The target is a lysozyme from Burkholderiales: MKKSLTFKQKAGGAVLAASATLVGTVATWEGTEYVPYRDIVGVLTVCQGYTGPGIVPGKVYTKAECDQLLVQELTHHGQGVLKCTKVPLNQNQYDALVSFTYNVGVGAYCGSTLVRKLNQGDYTGACNELRRWVYAGGKRVQGLANRREAERSLCLKPMPLPEPAEVA

The starting nanobody, numbered sequentially along its chain, was: DVQLVESGGGLVQPGGSLRLSCVASGFTVEFYRMGWVRQAPGKGLEWVSEITYFGYTHYADSVKGRFAISRDNAKNTLYLQMNRLKPEDTAVYYCARGEGPRGGYDYAGQGTQVTVSS

All structures and binding outcomes here were computed, and none was measured.

## Trial 1: positions 31, 53 and 101

The edits were F to L at position 31, Y to W at 53 and P to V at 101. On the target, F31 had touched K83, C84, V106 and C110, Y53 had touched V106, and P101 had covered N103 to G105. The result was likely a better binder and became the incumbent. L31 kept the backbone hydrogen bond to target G107, W53 extended to target Q79 and G80, and V101 met target H77. The broader indole may have helped, though no edit was isolated.

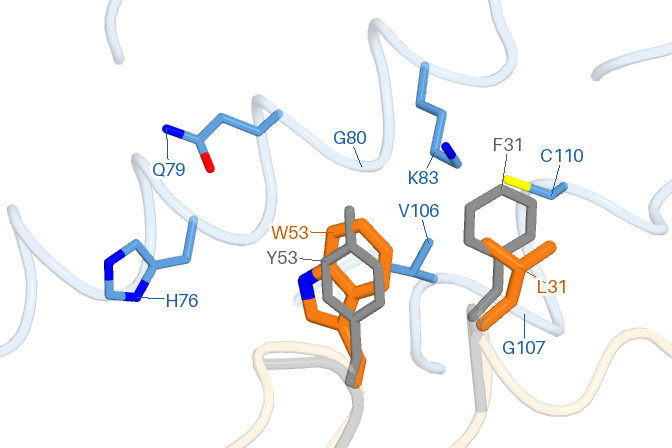
F to L at 31 and Y to W at 53 near target G80, K83 and V106, with old side chains gray, new ones orange and target residues blue. The close-ups each come from a single predicted structure, whose polar contacts are dashed; some don't hold up in repeat predictions, and the text doesn't count them.

## Trial 2: position 32

The binder was changed by Y to W at position 32, in CDR1, where tyrosine had rested on target G107 and hydrogen-bonded to its backbone. Predicted binding was enhanced, and the edit was kept. W32 gave up that bond but covered target G107 and A108, while W53 gained a bond to the backbone of target H76. These small helix residues probably left room for a wide, flat ring.

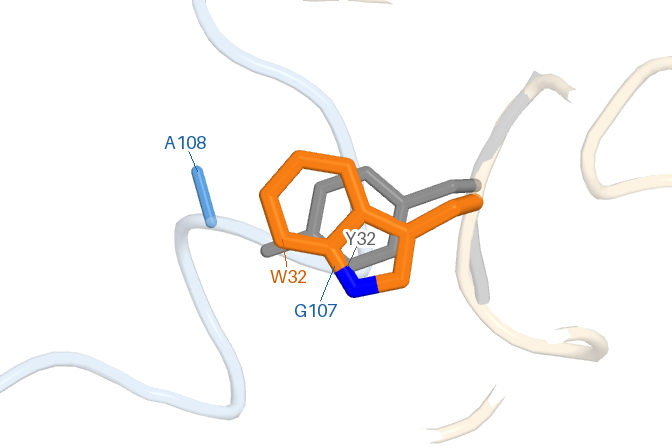
Y to W at 32 beside target G107 and A108.

## Trial 3: positions 53, 101 and 102

This trial combined W to E at position 53, V to W at 101 and R to Y at 102. W53 had contacted target H76, G80, K83 and V106, V101 now lay against target N103, and R102 had a salt bridge to target E30. The model indicated impaired binding, so the incumbent stayed. In a shifted pose, E53 held only target V106, W101 bonded to target N103, and binder Y102 touched target A136. Losing the indole and the salt bridge plausibly outweighed the gains.

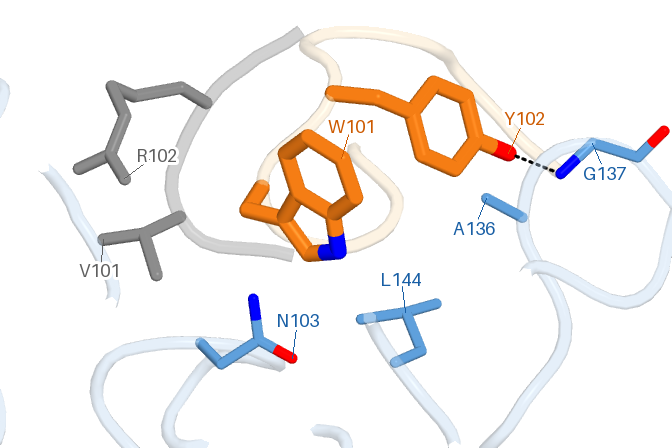
V to W at 101 and R to Y at 102 near target N103 and A136, with the old binder laid onto the new pose.

## Trial 4: positions 32 and 100

W to Y at position 32 came with G to R at 100. W32 had covered target G107 and A108, while G100 had only grazed target N103 and V104. So edited, the binder was expected to bind far less strongly and was dropped. Y32 bonded to target G107 but lost A108, and R100 bonded to the backbone of target Y135. Undoing trial 2 probably contributed, and replacing a flexible glycine may have strained the loop.

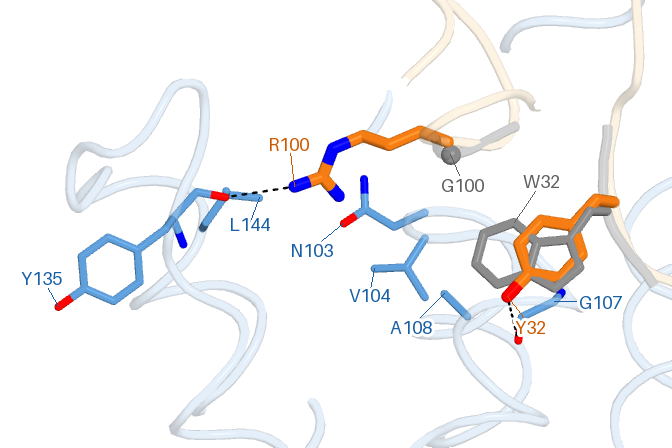
W to Y at 32 and G to R at 100 near target N103, G107, A108 and Y135.

## Trial 5: positions 53, 101 and 102

The edits were W to Y at position 53, V to P at 101 and R to G at 102. The old residues' target partners included H76 and G80 for W53, N103 for V101 and E30 for R102. The predicted interface was far less stable, and the incumbent stood. No reliable bound arrangement emerged, so new contacts could not explain the result.

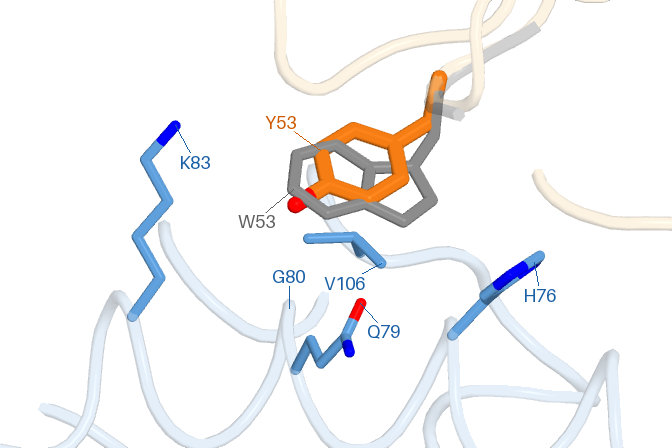
W to Y at 53 with target H76, G80, K83 and V106.

## Trial 6: position 56

Y to T at position 56 replaced a CDR2 ring that had lain against target G52, P53 and E73 and hydrogen-bonded to Q72, E73 and H76. This was likely a poorer binder than the incumbent and was not kept. T56 only brushed target T51 to P53, and binder E30 lost its salt bridge to target K83. Threonine was presumably too short to span the target's loop and neighbouring helix.

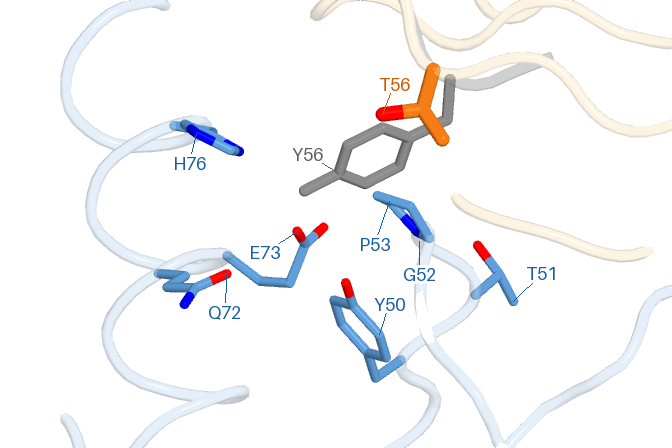
Y to T at 56 among target G52, P53, Q72 and E73.

## Trial 7: position 58

The edit was H to Y at position 58, where histidine had touched target V43 and T51 and bonded to the T51 backbone. A large predicted impairment followed, leaving the incumbent in place. The pose shifted, Y58 lay on target G52 and P53, and binder Y56 lost target G52 and E73. The larger ring may have displaced its neighbour in this variant.

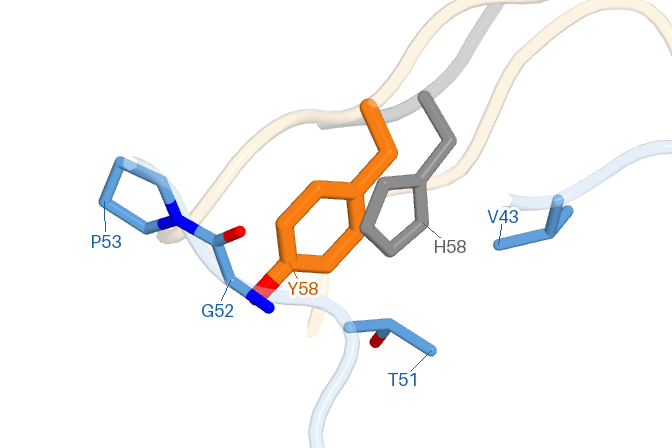
H to Y at 58 beside target V43, T51, G52 and P53.

## Trial 8: positions 53, 58 and 100

W to Y at position 53 was combined with H to Y at 58 and G to R at 100. W53 had spanned target H76, G80, K83 and V106, H58 had held target V43 and T51, and G100 had made little contact. Modelling gave impaired binding, and the edits were discarded. Y53 retained only target V106. R100 bonded to target N103 and Y135 but approached the like-charged R148. Either change could have hurt. Y58 kept target V43 and the T51 bond this time, so tyrosine could apparently fit there in some settings.

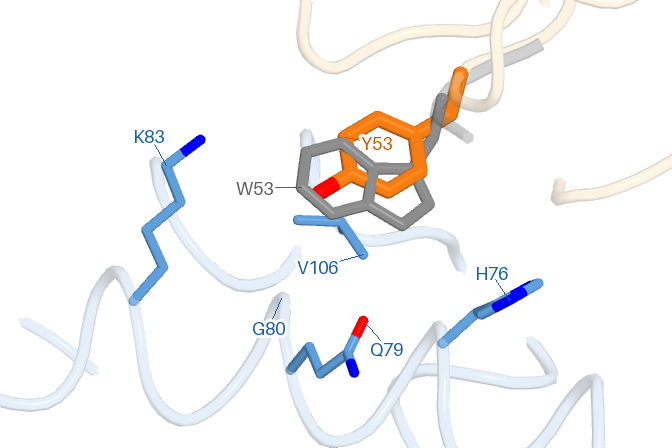
W to Y at 53 near target H76, G80 and V106.

## Trial 9: positions 53 and 102

The edits were W to Y at position 53 and R to G at 102. W53 had bridged the target's H76 helix and V106, and R102 had engaged target E30 and G49. This binder was predicted to bind much less strongly and was set aside. Y53 again reached only target V106, while G102 had no lasting contact. Reduced helix coverage and the missing charge pair were both plausible causes.

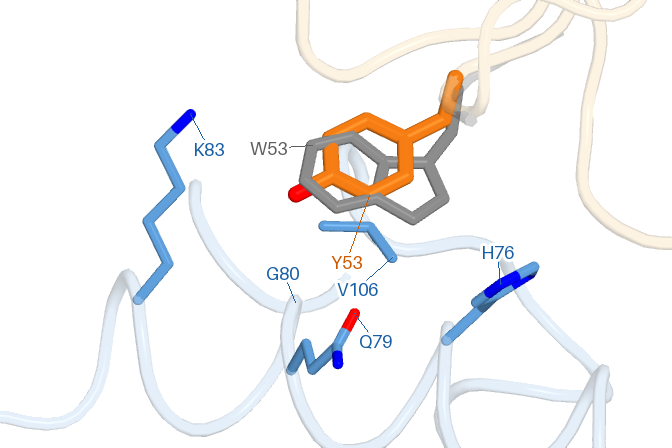
W to Y at 53 alongside target H76, K83 and V106.

## Trial 10: positions 30 and 56

E to D at position 30 accompanied Y to G at 56. Binder E30 had paired with target K83, and Y56 had linked the target's G52 loop to its E73 helix. The modelled interface was much less stable, so neither edit stayed. The pose moved, and neither new residue held steady contact. Aspartate may have been too short for the salt bridge, while glycine offered no ring or hydroxyl.

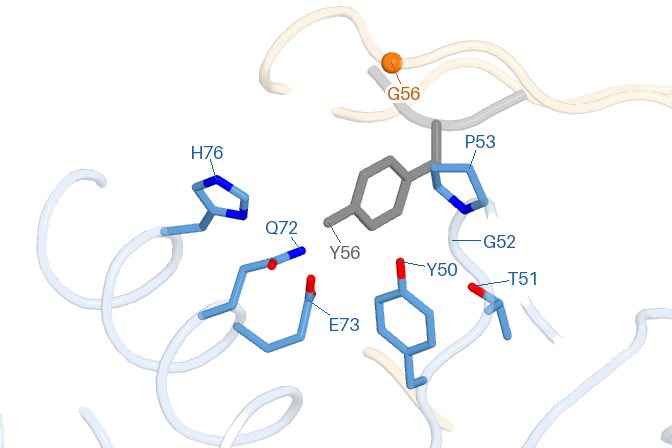
Y to G at 56 near target G52, P53, E73 and H76.

## Trial 11: positions 31, 100 and 102

The edits were L to E at position 31, G to Y at 100 and R to K at 102. L31 had nestled against target K83, V106 and C110, G100 had skimmed target N103 and V104, and R102 had paired with target E30. The variant was likely a far poorer binder, and the incumbent remained. It could not be placed confidently on the target, leaving the cause unresolved.

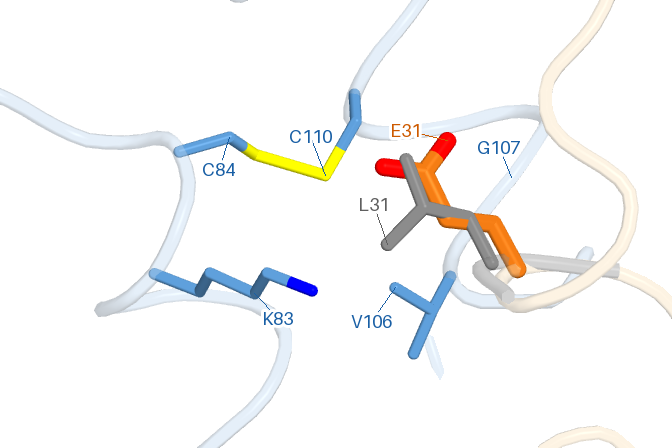
L to E at 31 with target K83, V106 and C110.

## Trial 12: positions 54 and 101

The binder was changed by F to S at position 54 and V to P at 101, where the old residues had touched target H76 and N103 respectively. Computed binding was enhanced, making this the incumbent. S54 hydrogen-bonded to target E73 and H76, P101 covered target N103 to G105, and binder R102 bonded to the backbone of target Y102. A small hydroxyl plausibly suited the polar helix face, and proline may have steadied its loop, but their contributions could not be separated.

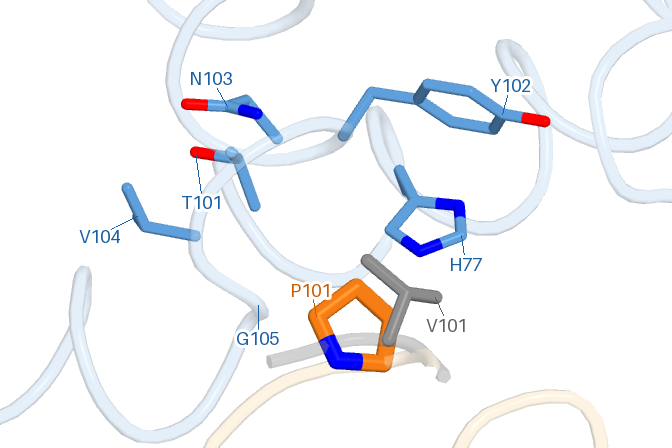
V to P at 101 beside target Y102, N103, V104 and G105.

## Trial 13: positions 31 and 54

L to W at position 31 came with S to D at 54. L31 had touched target K83, V106 and C110, and S54 had bonded to target E73 and H76. The model returned severely impaired binding, and the incumbent was retained. W31 lost target C110. D54 kept a bond to target H76 but put its negative charge near E73. Repulsion seemed a likely contributor, perhaps alongside excess bulk at 31.

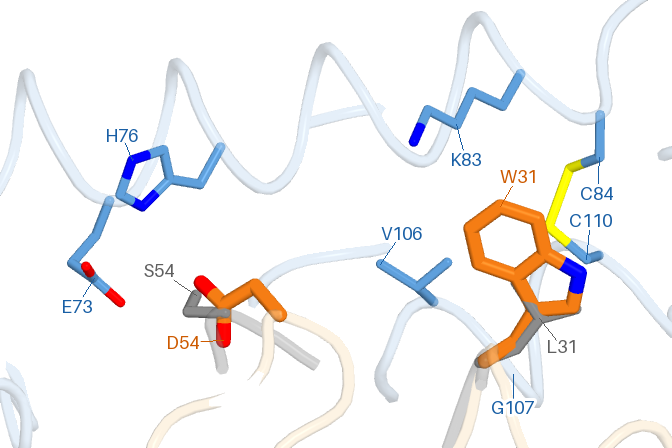
L to W at 31 and S to D at 54 near target E73, H76, V106 and C110.

## Trial 14: positions 31 and 56

The edits were L to D at position 31 and Y to R at 56. L31 had occupied the target patch around V106 and C110, and Y56 had contacted target Y50 to P53, Q72 and E73. The edited binder was expected to bind less strongly and was not carried forward. D31 formed a salt bridge with target K83, and R56 another with target E73. These apparently did not repay the lost contact with C110 and most of the target loop, perhaps because charges are costly to pull out of water.

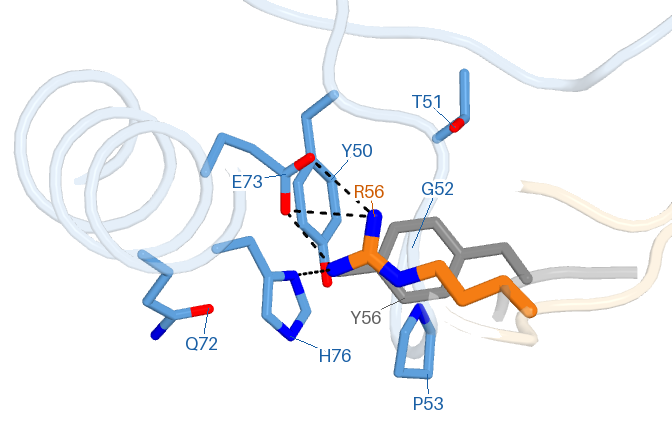
Y to R at 56 among target Y50, G52, P53 and E73.

## Trial 15: positions 31 and 58

L to H at position 31 was paired with H to E at 58. L31 had sat against target K83, V106 and C110, and H58 against target V43 and T51. The interface was predicted to be far less stable, and the incumbent held. With no dependable pose to inspect, a mismatch between more polar side chains and nonpolar surfaces was only a guess.

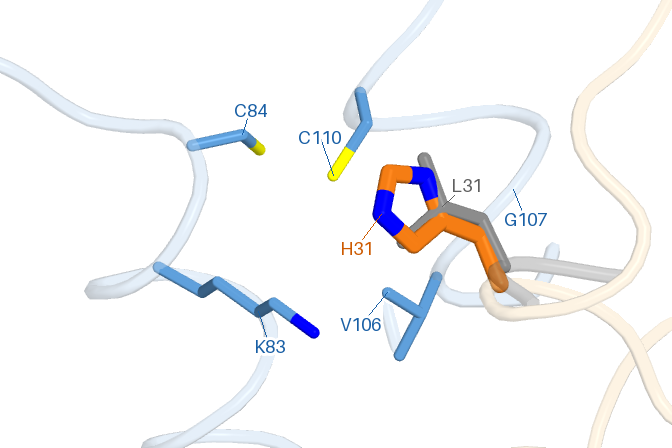
L to H at 31 near target K83, V106 and C110.

## Trial 16: positions 32 and 53

The edits were W to Y at position 32 and W to D at 53. W32 had covered target G107 and A108, and W53 target H76, H77, G80 and V106. This was likely a much poorer binder than the incumbent and was rejected. Y32 bonded to the backbone of target G107 and A108, while D53 kept only a backbone hydrogen bond with target H76. Polar bonds seemingly could not replace the broad indole surfaces.

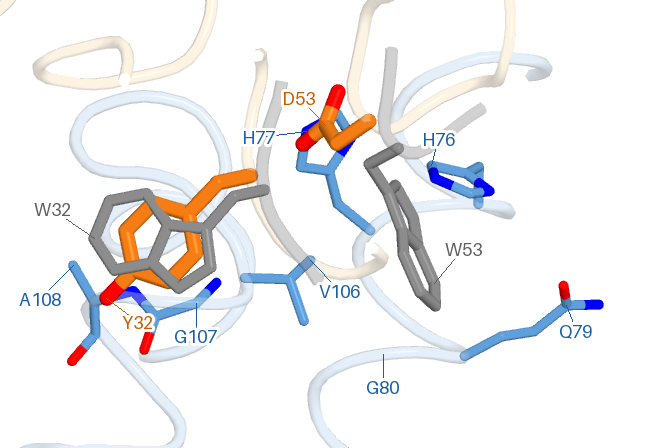
W to Y at 32 and W to D at 53 near target H76, G80, G107 and A108.

## What the predictions favored

The best design came from trial 12, with a confidently modelled interface and far better predicted binding than the start. It differed from the start by L31, W32, W53 and S54: DVQLVESGGGLVQPGGSLRLSCVASGFTVELWRMGWVRQAPGKGLEWVSEITWSGYTHYADSVKGRFAISRDNAKNTLYLQMNRLKPEDTAVYYCARGEGPRGGYDYAGQGTQVTVSS

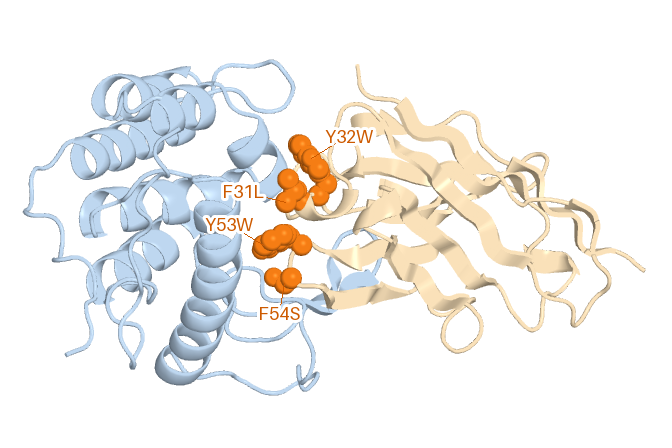
The whole final complex, with the target pale blue, the binder pale orange and side chains that differ from the start as orange spheres.

In CDR1, the predictions favored a moderate-sized hydrophobe, L31, against target V106 and C110, and a broad ring, W32, over target G107 and A108. In CDR2, they favored W53 along the target's H76 helix, a small neutral S54 beside target E73, Y56 spanning loop and helix, and H58 at target V43 and T51. Single edits supported the choices at 32, 56 and 58, while the others rested on combinations.

Binder E30 paired with target K83, and W47, never varied, covered target V41 and V43. P101 lay along target N103 to G105, and every variant lacking R102 fared worse, though always with other edits present.

The predictions argued against acids at binder positions 31, 53 and 54, shrinking the rings at 32, 53 or 56, and bulky replacements for G100. Extra salt bridges or hydrogen bonds generally did not help when they came at the expense of broad, close packing.